Side-chain preferences of a minibinder against a Moritella flagellar brake protein

The starting design is an 83-residue minibinder that rests its second and third helices against strands and loops of a flagellar brake protein from Moritella.

Target sequence: MLNMNVAQAELDVDALKLMHIGMRLLIEVTFPNGTKSQATSRLIGYKKDAFILIEYPMGRDSGFDKIFLENANIIVRAITDTSFRDIVAFKTKINTIIYRPVKMLSLDMPVNIATHKIREQPRIDTVYTVDINCNGKQCSAKMMDFSISGCGLVIENKEIYIFKGNKINISLSITSDKQAELEGQVISVQAGANQCKVGIKFNQSQLELKKDIFHNSIIETRNNGRFSLSGVL

Starting design: SRLRMRMQDLRDLLAAFLEPEEVRSNAEQVLQVLRQNGGGTPPQIRNLASQLADNAGIKDPADKQRALELVEAIGKEVARELQ

Co-folded model of the target and the binder:
């Protein structure tokens, strides 16, 4: 979990202008017993000086379905979807649950919003086991990191050789119900005795799929403060 | 040296099928794989040569056989250097 330190983050009261309808949100709710639960959501909208409205969270654990959320403390984090150039984060409280026309959460307007400008696209560590297809050959690999522009793979199959310039398809399960297939090109190869490390540059397409993988990877890799994106996550 | 000559022969073969950057990187990778495997066993050499040919789009059996011979020759020179 990233700890929001207000003294170390740039405060920008107009930071709401960085947030767009439909923007992906990572949320963390703190329950009365001190336990925390993480989920994803999307921004529905806000009225300045009044409230922020988000989709009812979709979490990996079932705690959200079984817990009364009103007045719970919540941390909201977002990376701008279109450029991945800004991180927005804030703490507030869940005001109420709105049931119609669809289930939503109303959040109190936060007192402070932290922003951080990203100078380079973020790359996060991952633990996906993936299937790759290259030159008609298929094998398992481990995806060791991910960004919108590419990923790193480790291939332990000694009978498959991957060459720089190869076109490659990568298949992974984001969740049990969501499959992804990414297309890219091999830009680096480091052959070792027992494994081959391969750098992949993704094709320019599939942006929404890449965003889904990125956001899910942040949730999957959360660990008690040992994982950190510079300044925010 | 024989290794240097065989590597140039490999690059010359690949140049008919690949762009210059690809020629250099593919040839270097063949050398790296063979060095990591002590010059390679016969099955490893056949597999590496076959996959190299497929990667380069080499279709002619004579060209495929030449690629195999060059990879094998490079493997022998690598094994000699490791002695």
């Amino acid at each position: 979990m990233l700890n929001m330190n207000v003294a170390q983050a740039e405060l920008d009261v107009d930071a709401l202008k960085l947030m767009h309808i439909g923007m992906r949100l990572l949320i963390e709710v703190t329950f009365p017993n001190g336990t925390k639960s993480q989920a994803t959501s999307r921004l529905i909208g806000y009225k300045k000086d009044a409230f922020i409205l988000i989709e009812y969270p979709m979490g990996r654990d079932s705690g959200f379905d079984k817990i009364f959320l009103e007045n719970a403390n919540i941390i909201v984090r977002a990376i701008t979807d279109t450029s991945f150039r800004d991180i927005v984060a804030f703490k507030t409280k869940i005001n109420t649950i709105i049931y119609r026309p669809v289930k939503m959460l109303s959040l109190d307007m936060p007192v402070n919003i932290a922003t951080h400008k990203i100078r380079e696209q973020p790359r996060i560590d991952t633990v996906y086991t993936v299937d790759i297809n290259c030159n008609g050959k298929q094998c398992s690999a481990k995806m060791m990191d991910f960004s919108i522009s590419g990923c790193g793979l480790v291939i332990e199959n000694k009978e498959i050789y991957i060459f720089k310039g190869n076109k490659i398809n990568i298949s992974l399960s984001i969740t049990s119900d969501k499959q992804a297939e990414l297309e890219g090109q091999v830009i680096s190869v480091q052959a070792g005795a027992n494994q081959c490390k391969v750098g992949i540059k993704f094709n320019q397409s599939q942006l929404e799929l890449k965003k889904d993988i990125f956001h899910n990877s942040i949730i999957e890799t959360r660990n008690n403060g040992r994982f950190s994106l510079s300044g925010v996550l | 040296s024989r290794l240097r000559m065989r590597m140039q022969d490999l690059r010359d073969l690949l140049a008919a099928f690949l762009e210059p950057e690809e020629v250099r990187s593919n040839a270097e990778q063949v050398l790296q794989v063979l060095r990591q495997n002590g010059g390679g066993t016969p099955p490893q050499i056949r597999n590496l040569a076959s996959q190299l040919a497929d990667n380069a789009g080499i279709k002619d059996p004579a060209d495929k056989q030449r690629a195999l011979e060059l990879v094998e020759a490079i493997g022998k020179e690598v094994a000699r250097e490791l002695q």

Much of the interface gathers around two aromatic residues in a target loop. Binder Val33, Leu48 and Gln51 surround target Tyr161, while binder Asn26, Gln29, Leu52 and Asn55 surround target Phe163. The loop's backbone makes hydrogen bonds with binder Gln29, Asn47 and Gln51, and binder Glu21 forms a salt bridge with target Lys164.

All structures and outcomes here come from computed predictions, not from measurements. Each round compares a variant with the reference, the best design so far.

1. With Val33Ile applied, predicted binding to the target is maintained. Both side chains lie against target Tyr161, so the extra carbon appears to be tolerated. Binder Asn26 and Gln29 gain hydrogen bonds to the backbone of target Lys164, and binder Gln36 to that of Ala191, without clear benefit. The starting design remains the reference.

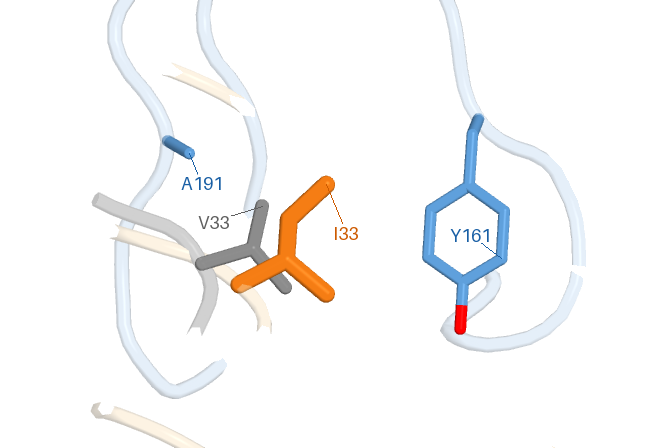
Val33Ile beside target Tyr161 and Ala191, with the old side chain in gray, the new one in orange and target residues in blue. These views use one predicted model apiece and draw its polar contacts as dashes; a bond that most other predictions lack is treated as absent in the text.

2. All told, the Gln32Phe/Gln51Asn variant is predicted to bind more weakly. In the reference, binder Gln32 only grazes target Val189 and Ala191, whereas Gln51 hydrogen-bonds to the backbone of target Glu159 and Tyr161. Asparagine, one carbon shorter, may not reach those partners. However, the variant cannot be placed reliably, and neither substitution can be blamed alone. Both are dropped.

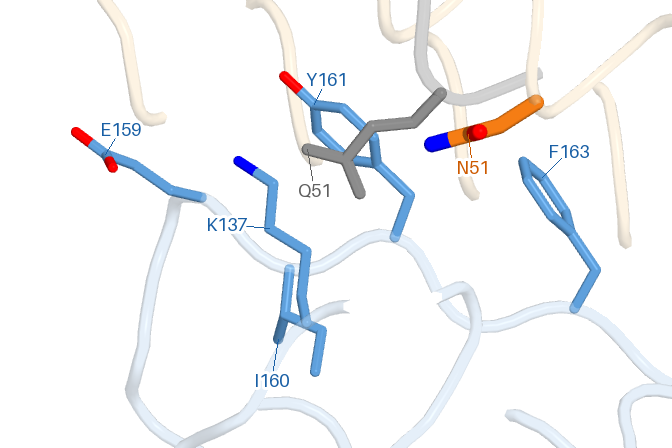
Gln51Asn with target Lys137, Glu159 and Tyr161.

3. The expectation is that Gln51Phe weakens binding. Phenylalanine has no amide to supply glutamine's hydrogen bonds, and its ring may fit poorly beside target Lys137 and Tyr161. This is an inference, since the variant's bound arrangement is uncertain. Gln51 stays.

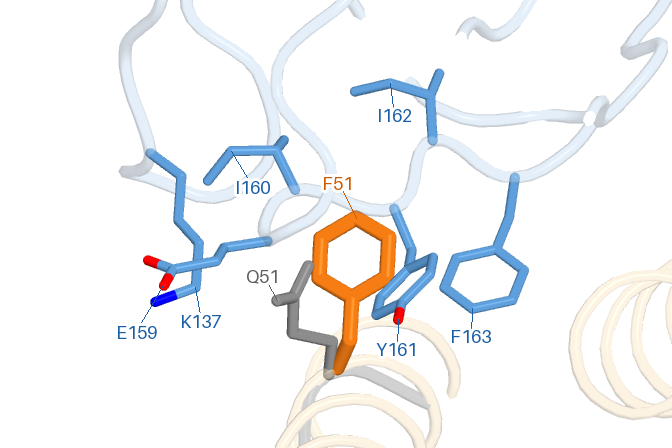
Gln51Phe laid onto the reference pose, near target Lys137, Glu159 and Tyr161.

4. Judged against the reference, the Glu22Ile variant's predicted hold on the target is firmer. The glutamate in helix 2 has no lasting partner on the target, but isoleucine leans against target Lys164. Lysine carries a hydrocarbon stem beneath its charge, which plausibly suits a nonpolar neighbour. Binder Asn26 and Gln36 also gain hydrogen bonds to the target backbone, though these appear in round 1 without benefit. This variant becomes the reference.

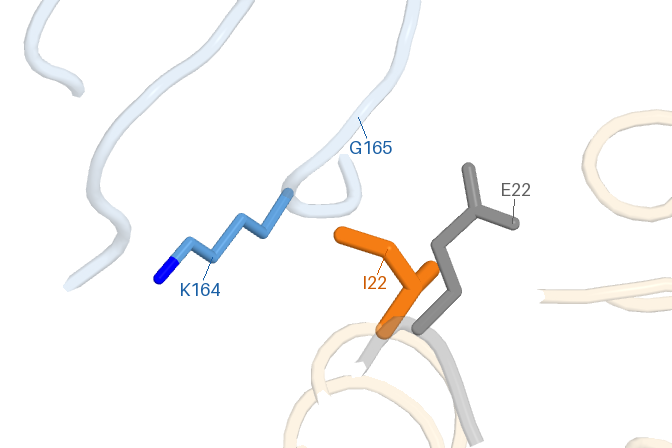
Glu22Ile beside target Lys164 and Gly165.

5. When Leu48Val is applied, modelled binding should persist about unchanged. The shorter side chain in helix 3 still reaches target Tyr161. Elsewhere, binder Val30 meets target Phe163 while binder Gln36 leaves target Gly192, suggesting a small adjustment with no net gain. Leu48 is kept.

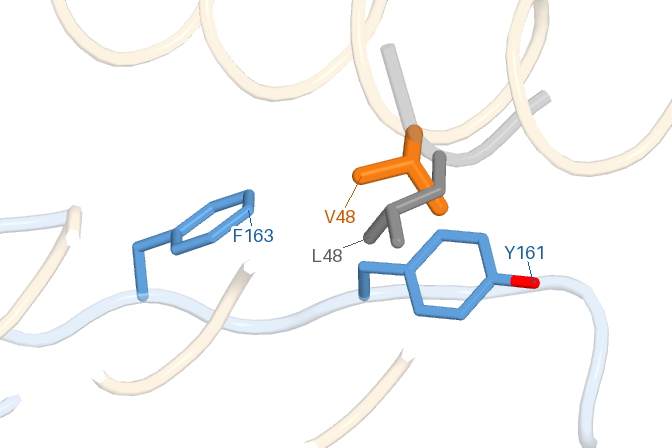
Leu48Val with target Tyr161 and Phe163.

6. With Leu48Ile applied, binding is expected to stay about level. Isoleucine also preserves the contact with target Tyr161. Among other shifts, binder Asn47 trades its hydrogen bond to target Glu159 for contact with that ring. Position 48 seems to accept several aliphatic shapes, and the reference stands.

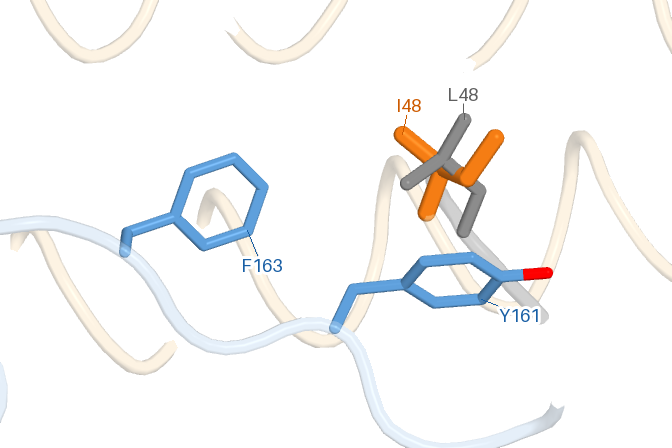
Leu48Ile with target Tyr161 and Phe163.

7. Overall, the Val30Phe/Leu48Asp variant is computed to bind far more weakly, and it has no dependable placement on the target. Aspartate puts a charge where leucine covers target Tyr161, which probably costs both packing and favorable contact with water. Phenylalanine adds bulk where valine just brushes target Phe163. Either could be responsible, and neither is carried forward.

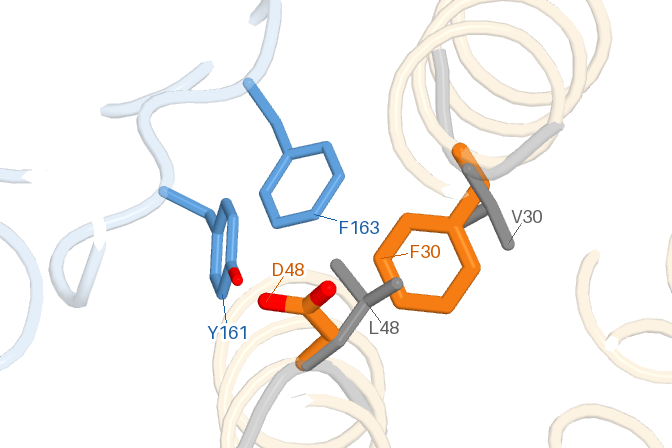
Val30Phe/Leu48Asp laid onto the reference pose, near target Tyr161 and Phe163.

8. The prediction is that Asn55Gln leaves binding essentially unchanged. Both amides touch target Phe163 and Asn166, but the longer one moves its hydrogen bond from Asn166 to the backbone of target Lys164. Gains and losses elsewhere appear to balance, and Asn55 stays in the reference.

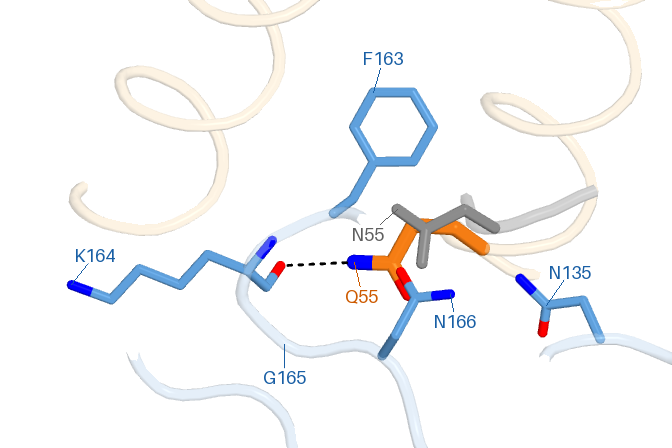
Asn55Gln among target Phe163, Lys164 and Asn166.

9. Against the reference, the Val33Met variant's modelled hold is neither firmer nor looser. Flexible methionine reaches target Phe163 as well as Tyr161, while binder Gln36 loses its contacts with target Ala191 and Gly192. A broader contact at one position need not improve the whole interface. Val33 is retained.

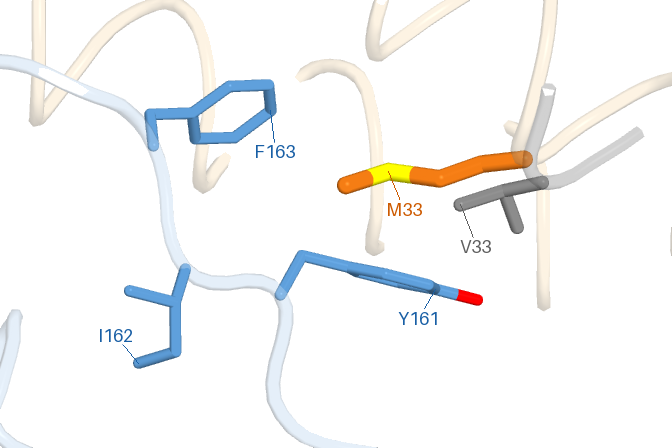
Val33Met beside target Tyr161, Ile162 and Phe163.

10. When Gln51Leu is applied, binding is predicted to weaken sharply. Leucine is close to glutamine in size, but its side chain cannot hydrogen-bond to the backbone of target Glu159 and Tyr161. That loss is a likely cause, although no trustworthy bound structure emerges to show it. The substitution is set aside.

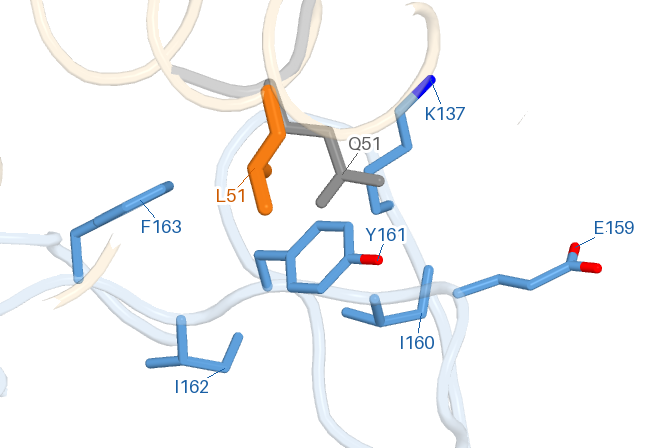
Gln51Leu laid onto the reference pose, near target Lys137, Glu159 and Tyr161.

11. With Asn55Ser applied, predicted binding is enhanced. Serine keeps the contact with target Phe163 and the hydrogen bond to target Asn166, while no longer pressing against the latter. A small hydroxyl group may make this bond with less crowding, but no new contact explains the gain. Ser55 joins Ile22 in the reference.

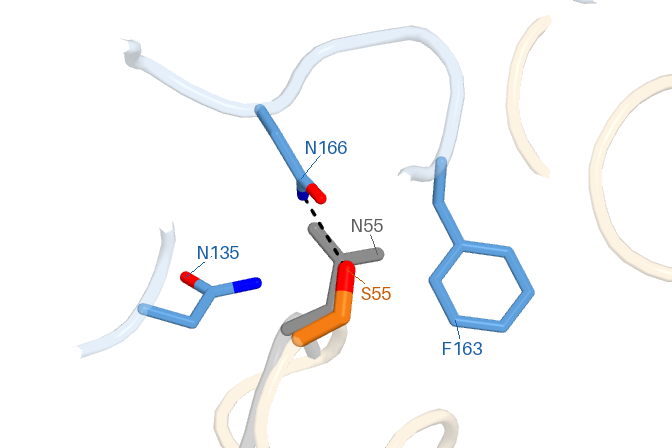
Asn55Ser with target Asn135, Phe163 and Asn166.

12. All told, the Gln36Ala variant is expected to bind much as the reference does. Alanine gives up the hydrogen bond to the backbone of target Ala191 and nestles against target Gly192 and Ala193. Binder Gln32 takes over that bond, perhaps offsetting the loss. The reference is unchanged.

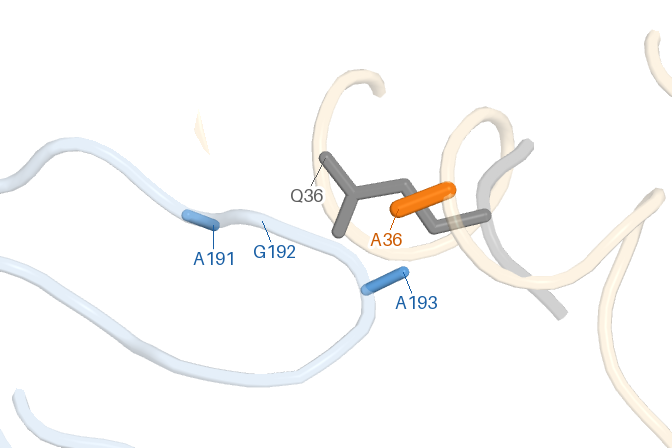
Gln36Ala beside target Ala191, Gly192 and Ala193.

13. The expectation is that Gln29Thr/Gln36Ala strengthens binding. Threonine stays against target Phe163 but loses glutamine's contact with target Val189 and its hydrogen bond to the Ile162 backbone. Ala36 sits as in round 12, binder Gln32 both touches and hydrogen-bonds to target Ala191, and binder Asn47 meets target Tyr161. Because Gln36Ala alone is neutral, the gain points to Thr29, at least alongside Ala36. The shorter side chain may let the helix settle better. Both substitutions enter the reference.

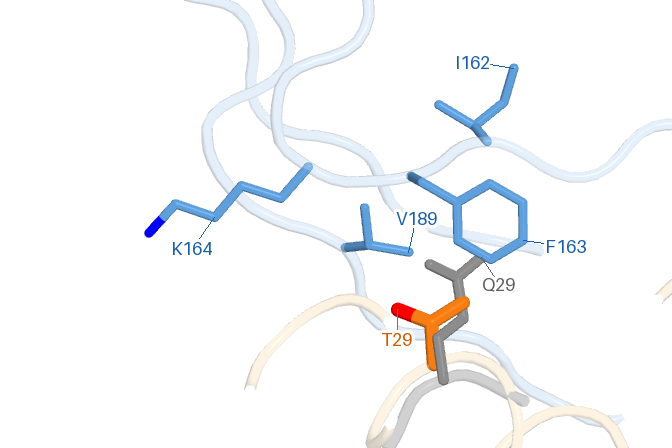
Gln29Thr with target Ile162, Phe163 and Val189.

14. Judged against the reference, the Val33Tyr variant's computed hold is about the same. Tyrosine keeps target Tyr161, adds Phe163, Ala191 and Cys196, and hydrogen-bonds to the Ile162 backbone. Binder Gln32, Ala36 and Ser55 lose some packing, however, so the large ring may gain at their expense. Val33 stays.

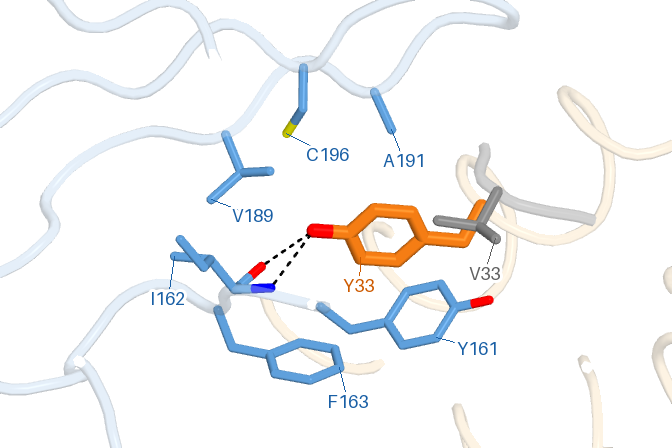
Val33Tyr among target Tyr161, Ile162, Phe163, Ala191 and Cys196.

15. When Gln51Leu is applied to the present reference, predicted binding again weakens greatly. This time the contacts can be read: leucine still touches target Tyr161, but loses target Lys137 and the hydrogen bonds to the Glu159 and Tyr161 backbone. This supports the inference that nonpolar contact cannot replace the amide here. Gln51 is kept.

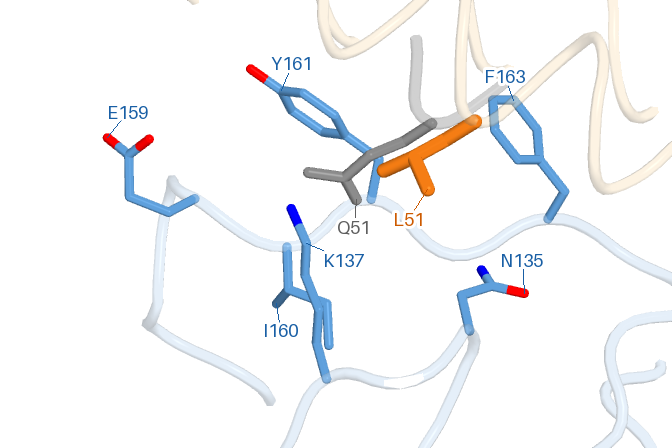
Gln51Leu with target Lys137, Glu159 and Tyr161.

The best design overall is that of round 13, carrying Glu22Ile/Gln29Thr/Gln36Ala/Asn55Ser. It is predicted to bind far better than the start, and its interface is modelled with confidence.

Final design: SRLRMRMQDLRDLLAAFLEPEIVRSNAETVLQVLRANGGGTPPQIRNLASQLADSAGIKDPADKQRALELVEAIGKEVARELQ

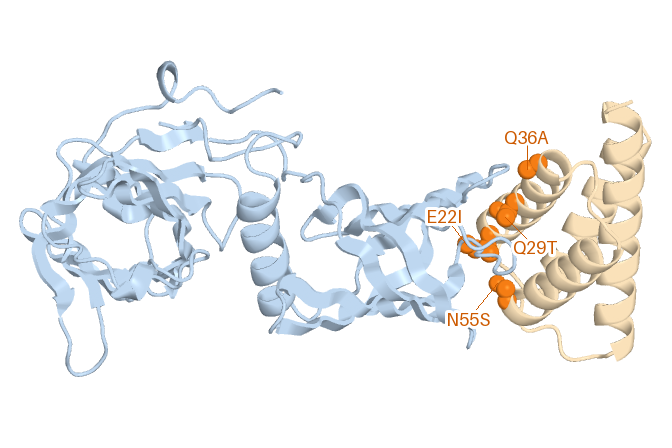
The final complex, with the target in pale blue, the binder in pale orange and the side chains that differ from the start as orange spheres.

The predictions favor a binder that covers target Tyr161 and Phe163 while hydrogen-bonding to the backbone of their loop. The clearest preference is for glutamine at binder position 51, where phenylalanine and leucine both fare worse. Around target Tyr161 there is more freedom: binder position 48 accepts leucine, valine or isoleucine, and position 33 tolerates side chains larger than valine without profiting from them.

Beside target Phe163, which binder Asn26 and Leu52 also cover, the predictions favor small hydroxyl side chains: serine at 55, and threonine at 29 in company with alanine at 36. At position 22 they favor nonpolar isoleucine against target Lys164. They argue against removing the amide at 51, and against combining a charge at 48 with a bulky ring at 30.